The target is a zinc finger CGNR domain-containing protein from Actinomycetes.

Target sequence: MSFIFVSGNLALDFMGTLKWRRTEPEELLVTPADLGRWAVEAGVMSEEPVVDAADLWRMRALREAVYRLVTTAMDGRPWPDDDLRVVNEQAAGAPPRMRLTPAGLVRSGDAGAVASSVARSAAELLSELGELRIRECALEECTRIFIDRSRGGNRQWCGMEECGNRVKVANYRSRRNKAATSTVRAHP

Starting minibinder: NSDGEDRRWERDYEEFQRLQRQLIILERKIVRLIEQKNEEGAARIYRKYLRIQRKLQRIARRLRRQ

Computed backbone of the complex, before any changes:
């Protein structure tokens, strides 16, 4: 199973590792190795860091703190102090070490460096929310949040093909259902 | 807005805040259980966590409709 990177921001992509939050939530970071693999696929690390169970659960807690901060801000409400503290604590940690090589940039570190990278991305995002077009996917069960950088400000879904297809199908059925409702009422 | 709708919104918002605090507490409990090497206990609490997360999401949607 591959992770999905469609939200346009590292912290938002990290939040997407818990899918379908409104219906049957699906955890994509099931094992510590999943978090290590995510860090590489996300471009945070060049090689999988060693991750233990405590690292995994602390990262899941960070993910949920970021999610609550983002959604609370989108709803125009004040940030919970506990979640702000979690993000600030992790953002203060050492980021991945970088080494430039002829083959490219090598990023290394431990689980704490992954947490620092995500938390720093979250802090920057949260400081800029008023300047960004942050949206929830139009497919209500999806719950993925993304930055709409489209020129017209009209991106409706998170970029997952499944969500785009379901939104288009729902719109088509809504138009047909209005016509079908007239027919159904004619046959009481 | 009617008084009945305002009172319902206020009850939903209080429930939202209560559940949010509960999620934060459960997150801490899960980490503690893992540090104590109690992975089965952590997994059981996480299942409860996901149920509460779902309930919170539904309440949040109702609050947005107002």
């Amino acid at each position: 199973m591959s992770f999905i990177f469609v939200s346009g921001n590292l912290a938002l992509d990290f939040m997407g590792t818990l899918k379908w939050r409104r219906t049957e939530p699906e955890e994509l970071l099931v094992t510590p190795a999943d978090l290590g693999r995510w860090a590489v696929e996300a471009g945070v690390m060049s090689e999988e860091p060693v991750v233990d169970a405590a690292d995994l659960w602390r990262m899941r807690a960070l993910r949920e703190a970021v999610y609550r901060l983002v959604t609370t801000a989108m709803d125009g409400r004040p940030w919970p102090d506990d979640d702000l503290r979690v993000v600030n604590e992790q953002a203060a940690g050492a980021p991945p070490r970088m080494r430039l090589t002829p083959a490219g940039l090598v990023r290394s570190g431990d689980a704490g460096a992954v947490a620092s990278s995500v938390a720093r991305s979250a802090a920057e995002l949260l400081s800029e929310l008023g300047e960004l077009r942050i949206r929830e996917c139009a497919l209500e069960e999806c719950t993925r949040i993304f930055i709409d950088r489209s020129r017209g400000g009209n991106r409706q879904w998170c970029g997952m093909e499944e969500c785009g297809n379901r939104v288009k199908v729902a719109n088509y059925r809504s138009r047909r259902n209005k016509a079908a409702t007239s027919t159904v009422r004619a046959h009481p | 807005n009617s008084d009945g709708e305002d009172r319902r919104w206020e009850r939903d918002y209080e429930e939202f805040q209560r559940l949010q605090r509960q999620l934060i507490i459960l997150e801490r409990k899960i980490v503690r259980l893992i540090e104590q090497k109690n992975e089965e206990g952590a997994a059981r609490i996480y299942r409860k966590y996901l149920r509460i997360q779902r309930k919170l999401q539904r309440i949040a949607r109702r609050l947005r409709r107002q």

Every structure and effect described here is a computed prediction, with no binding measurements behind it.

## Candidate 1: F16Y/Q57Y

With F16Y/Q57Y, the binder is expected to bind much more tightly. On its first helix, F16 only grazed target R77, whereas Y16 hydrogen-bonds to target T72. On its second, Y57 trades the glutamine's hydrogen bond to target Y67 for bonds to target R21 and E64, while resting against R21 and Y67. Tyrosine's broad ring and polar tip plausibly suit this charged surface, though either substitution could drive the gain. This becomes the baseline.

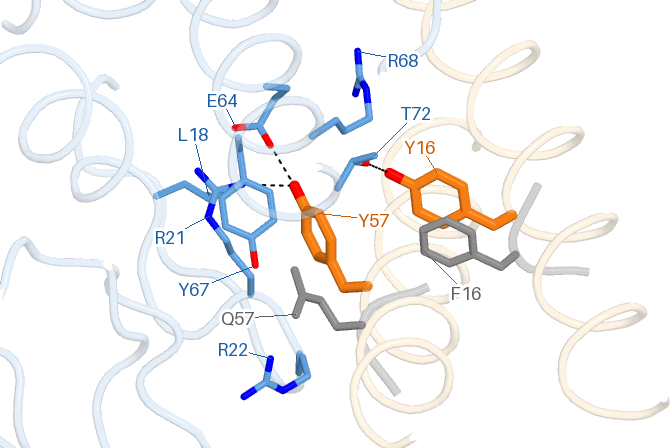
Q57Y and F16Y near target R21, E64, Y67 and T72, with old side chains gray, new ones orange and target residues blue. Dashes in these pictures mark polar contacts in a single prediction; the description keeps to bonds found in a majority of the models.

## Candidate 2: R54E/Y57K

Carrying R54E/Y57K, the design is probably a far weaker binder than the baseline. Binder R54 hydrogen-bonded to the backbone of target T23, which glutamate is ill-equipped to do, and lysine replaces the Y57 ring with a positive charge near target R21 and R22. Either could hurt, but no reliable complex emerges to examine.

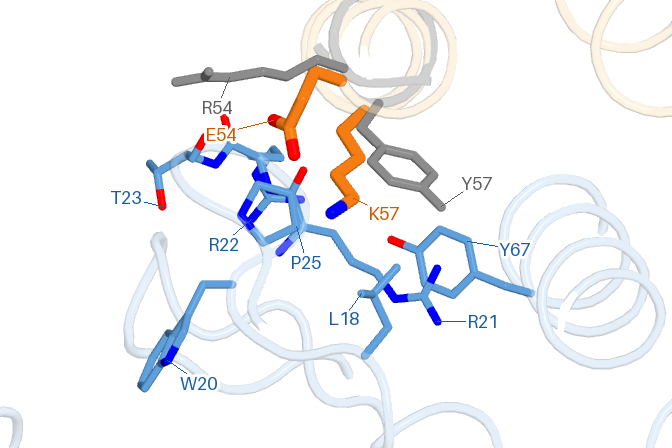
Y57K and R54E, laid onto the baseline pose, near target R21, R22 and T23.

## Candidate 3: I34F/Q53R/R54Q

Predicted engagement of the target intensifies with I34F/Q53R/R54Q. Binder F34 covers the same nonpolar patch as isoleucine did: target A53, A54 and W57. R53 gives up a hydrogen bond to target E64 to lie against target P25, and Q54 loses the T23 bond without finding a lasting partner. Elsewhere, binder Y13 gains a hydrogen bond to target R77 while Y16 loses its own. The contacts single out no cause, and all three substitutions enter the baseline.

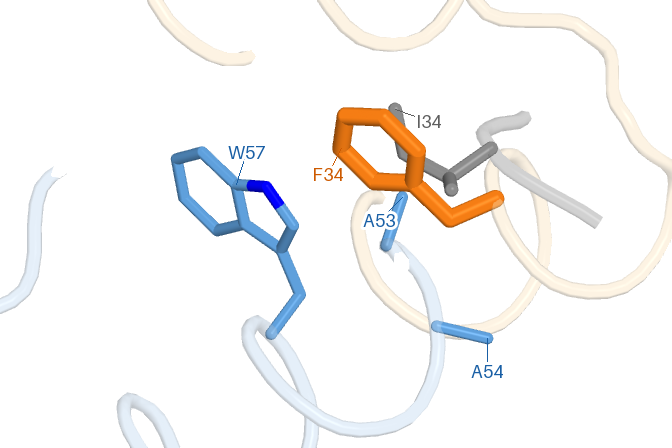
I34F beside target A53, A54 and W57.

## Candidate 4: R53Q/A60M

With R53Q/A60M, binding is expected to be much weaker. Binder Q53 only skims target P25, where the arginine rested, and M60 brushes target Y67 as lightly as the alanine brushed R22. Lost contact or poorly accommodated bulk could be responsible.

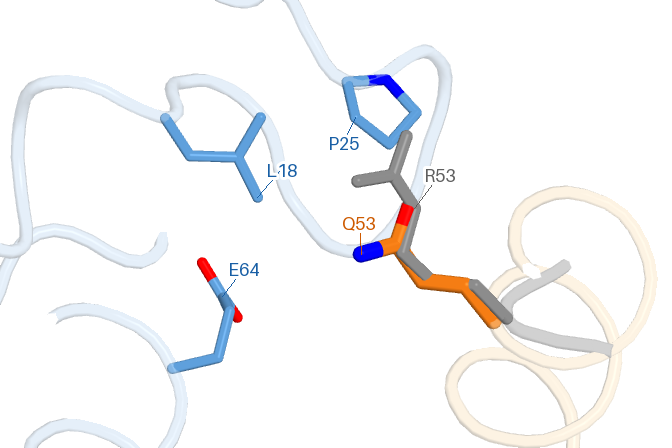
R53Q near target L18, P25 and E64.

## Candidate 5: E27P/K37R

The E27P/K37R variant is probably a far weaker binder, and it cannot be placed reliably on the target. Binder E27 formed a salt bridge with target R68; proline removes that charge and tends to disrupt a helix. It seems a likelier culprit than the conservative swap at loop residue K37, which hardly reached target D52.

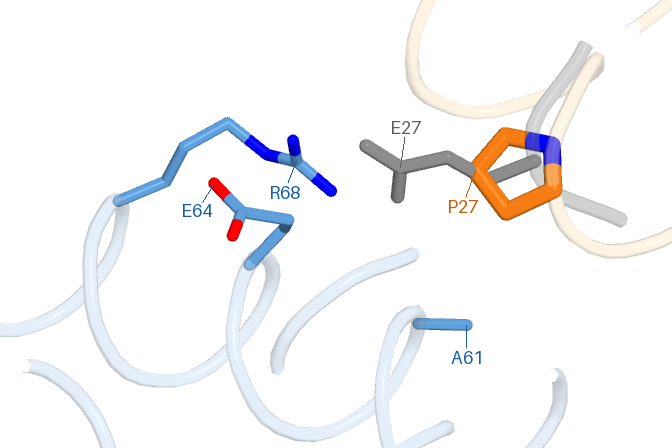
E27P, laid onto the baseline pose, near target A61, E64 and R68.

## Candidate 6: E27L/Y57K/R61K

Modelled engagement wanes sharply with E27L/Y57K/R61K, leaving no dependable binding pose. Leucine suits a helix but cannot keep the salt bridge to target R68. The binder also loses the Y57 ring beside target R21 and R22, and the arginine that hydrogen-bonded to the R22 backbone. With both helices altered, the blame cannot be divided.

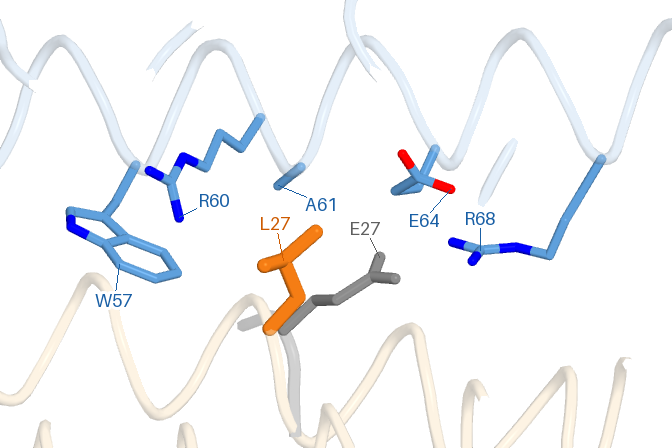
E27L, laid onto the baseline pose, near target A61, E64 and R68.

## Candidate 7: K37E/R64Q

With K37E/R64Q, the binder is expected to bind far less tightly. Binder R64 formed salt bridges with target E136 and E140, while neutral Q64 simply lies against target D75. Losing those pairings is a plausible cause, although E37 also puts a negative charge where lysine grazed target D52.

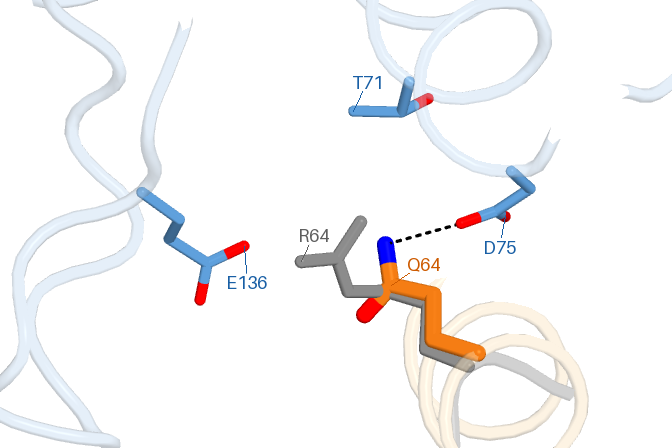
R64Q near target T71, D75 and E136, with the old binder laid onto the new pose.

## Candidate 8: I24V/F34A

Carrying I24V/F34A, the design probably binds much like the baseline. Binder V24 keeps target D82 but lets go of R68, and A34 keeps target A54 and W57 but lets go of A53. Neither position seems to need its bulk, which suggests that F34 alone did not drive candidate 3. The baseline stays.

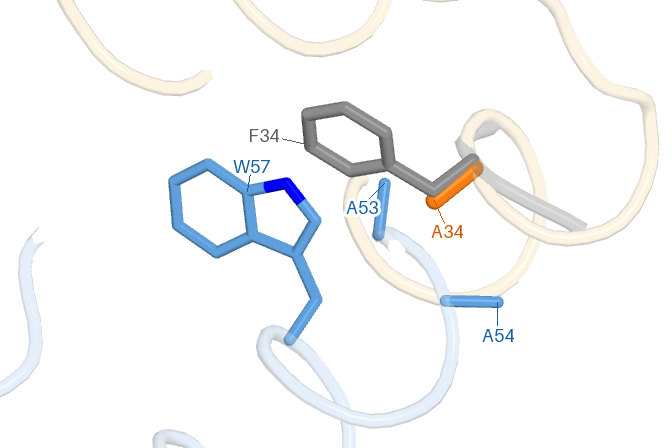
F34A beside target A53, A54 and W57.

## Candidate 9: Y13I/R53S

Predicted engagement falls steeply with Y13I/R53S. Binder Y13 lay against target R77 and hydrogen-bonded to it, but isoleucine makes only glancing contact. Short S53 leaves target P25. The binder shifts, and its Q20 and I24 slip off target R68, so the two shorter side chains may together loosen its seating.

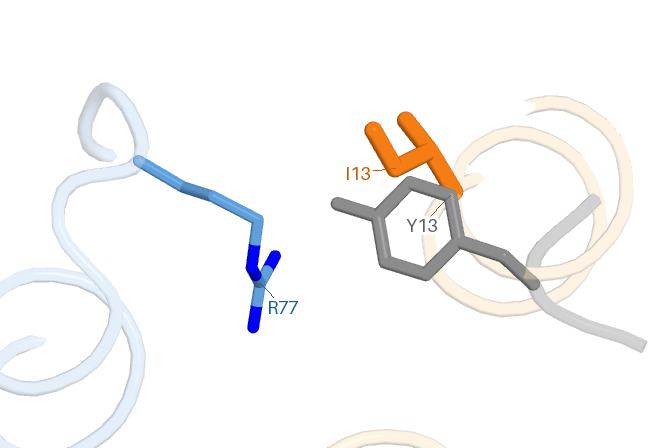
Y13I beside target R77.

## Candidate 10: I30E/E35S/R61L

With I30E/E35S/R61L, the binder is expected to bind much less tightly, and its position is uncertain. Glutamate brings a charge where I30 rested on the ring of target W57, serine cannot keep the salt bridge to target R58, and leucine cannot hydrogen-bond to the target R22 backbone. Any of these could contribute.

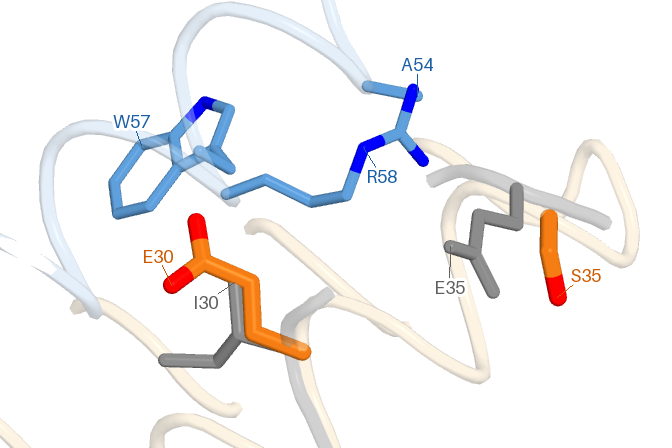
I30E and E35S, laid onto the baseline pose, near target A54, W57 and R58.

## Candidate 11: F34A/R53Q

The F34A/R53Q variant is probably no different in strength from the baseline, which is kept. In a shifted pose, binder A34 retains only target W57, and Q53 exchanges target P25 for a hydrogen bond to target E64. Since glutamine can serve here, suspicion for candidate 4 moves toward A60M.

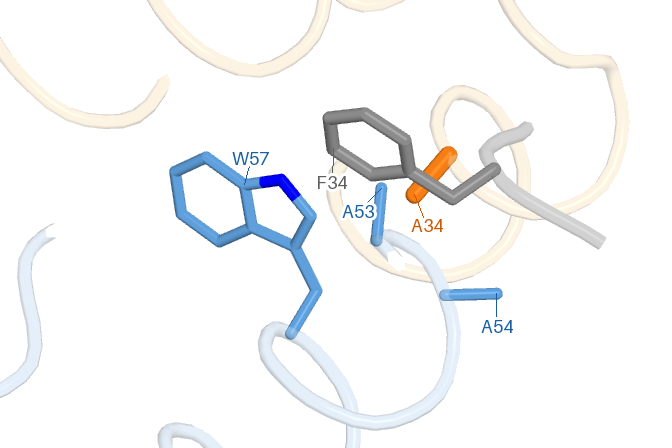
F34A next to target A53, A54 and W57.

## Candidate 12: Q20F/E27K

Engagement is predicted to drop heavily with Q20F/E27K. Both binder positions used to meet target R68, and lysine turns the attraction at 27 into likely repulsion. The binder is modelled in a different pose altogether, with F20 against target S2 and I4, and K27 brushing target M1 and S2.

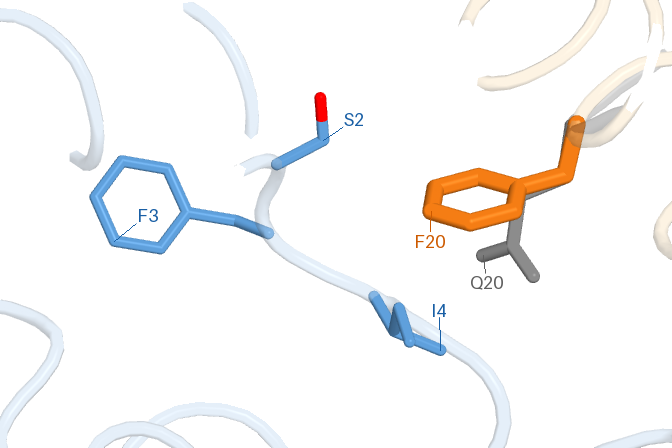
Q20F near target S2, F3 and I4, with the old binder laid onto the new pose.

## Candidate 13: I24V/R61G

With I24V/R61G, the binder is expected to bind about as tightly, so the baseline stands. Binder V24 again keeps target D82, while G61 gives up the hydrogen bond to the target R22 backbone. New bonds from binder Y16 to target T72 and Q20 to target D83 may compensate. R61 appears dispensable, pointing to the other substitutions in candidates 6 and 10.

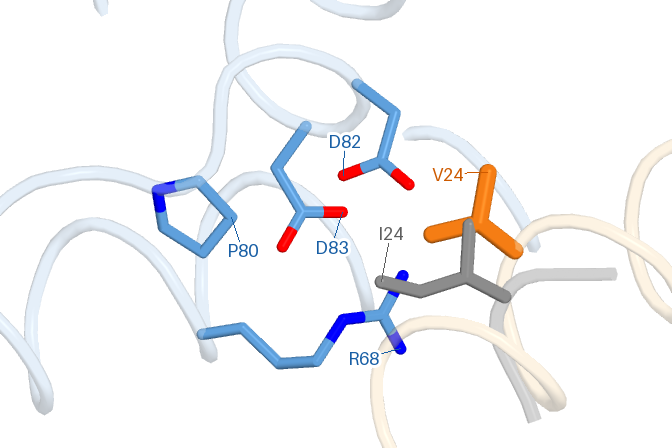
I24V near target R68, P80, D82 and D83.

## Candidate 14: Y13R/R53Y/A60Y

Carrying Y13R/R53Y/A60Y, the design is probably a much weaker binder. Binder R13 loses target R77, as might be expected of like charges. Y53 keeps target P25, and Y60 adds hydrogen bonds to target R22 and E140. However, binder R61 and R64 no longer rest against R22, and Y57 no longer rests against R21, so the new ring at 60 may be crowding its neighbors.

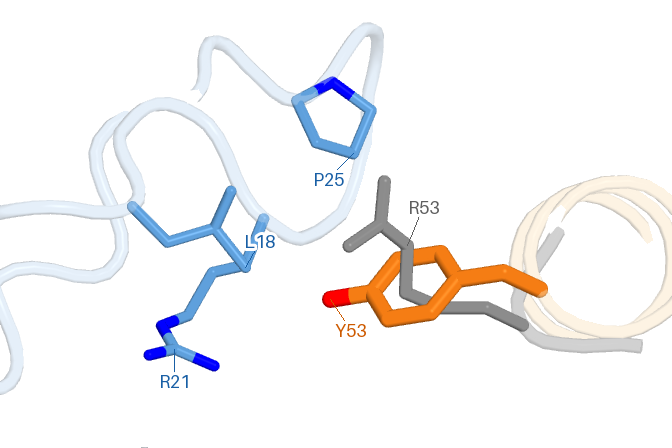
R53Y near target L18, R21 and P25.

## Candidate 15: F34A/Y46E/Y57F

Modelled engagement fades markedly with F34A/Y46E/Y57F, and no trustworthy complex forms. F34A has been tolerated twice, which implicates the other two. Glutamate replaces the binder's Y46 ring against target W57 with a charge, and phenylalanine lacks the hydroxyl Y57 offered to target R21.

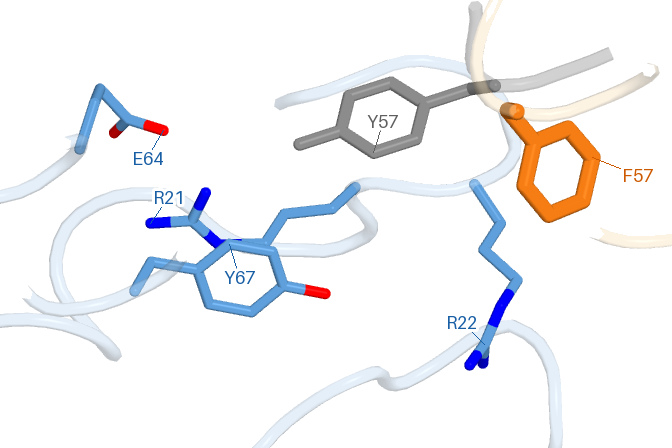
Y57F near target R21, R22, E64 and Y67.

## Candidate 16: Q20A/I24A

With Q20A/I24A, binding is expected to be about as tight, and the baseline is unchanged. Both binder side chains lay against target R68; now A20 only grazes it and A24 keeps just target D82. These contacts seem to contribute little, making E27K the stronger suspect in candidate 12, although a bulky F20 could also interfere.

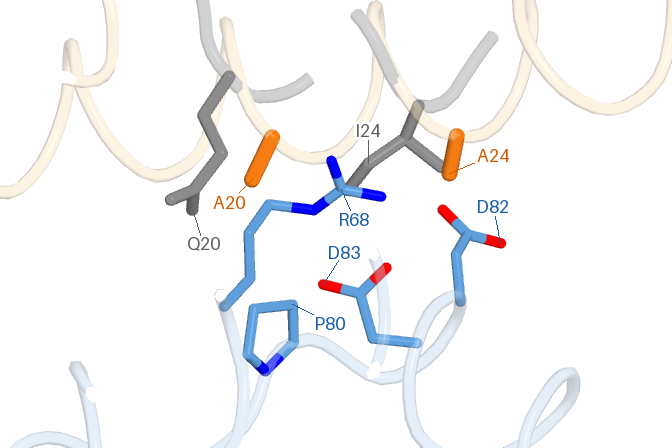
I24A and Q20A near target R68, P80, D82 and D83.

## Candidate 17: E27D/F34W/R53K

The E27D/F34W/R53K variant is probably a far weaker binder, with no well-defined pose. Aspartate keeps the charge but may be too short to reach target R68. Tryptophan could also crowd target A53, A54 and W57, and lysine may sit differently against target P25, so the cause stays open.

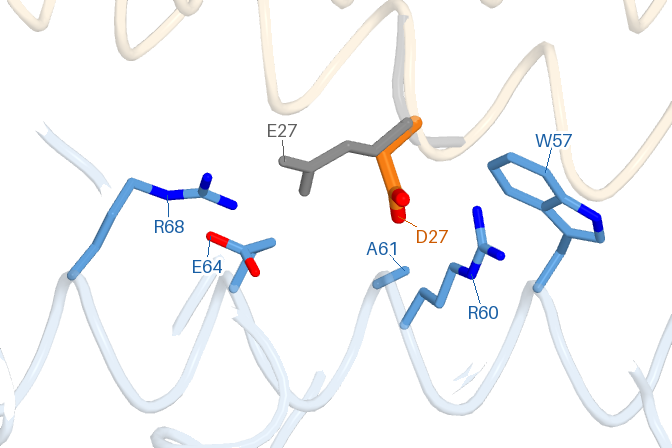
E27D, laid onto the baseline pose, near target A61, E64 and R68.

## What the target wants

The best design is candidate 3, which carries F16Y/I34F/Q53R/R54Q/Q57Y. It has a confidently modelled interface and is predicted to bind far more tightly than the start.

Final sequence: NSDGEDRRWERDYEEYQRLQRQLIILERKIVRLFEQKNEEGAARIYRKYLRIRQKLYRIARRLRRQ

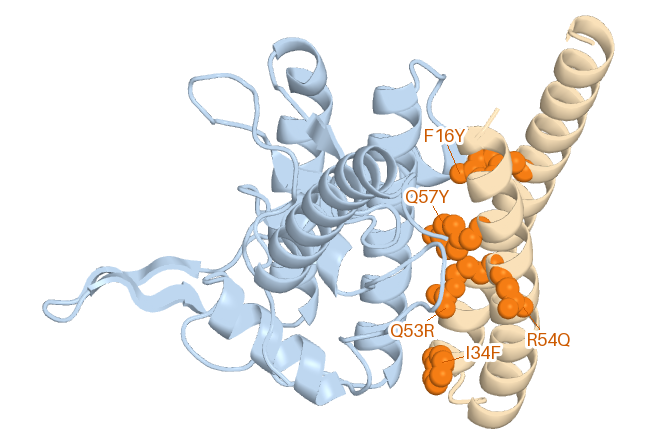
The final complex, with the target pale blue, the binder pale orange and side chains that differ from the start as orange spheres.

Because substitutions always came in groups, each position's role is an inference. The predictions favor matching the target's charges, with binder E27 facing target R68, E35 facing R58, and R64 facing E136 and E140. They also favor tyrosines against target arginines, with binder Y57 at R21 and R22, and Y13 at R77. Around target W57, they favor nonpolar or aromatic side chains, supplied by binder I30, V31 and Y46.

There is more freedom at binder positions 20, 24, 34 and 61, which accept small residues, and at 53, where arginine or glutamine can serve. The predictions argue against replacing E27, even with aspartate, removing either key tyrosine, neutralizing R64, placing acids against target W57, or adding bulk at binder position 60.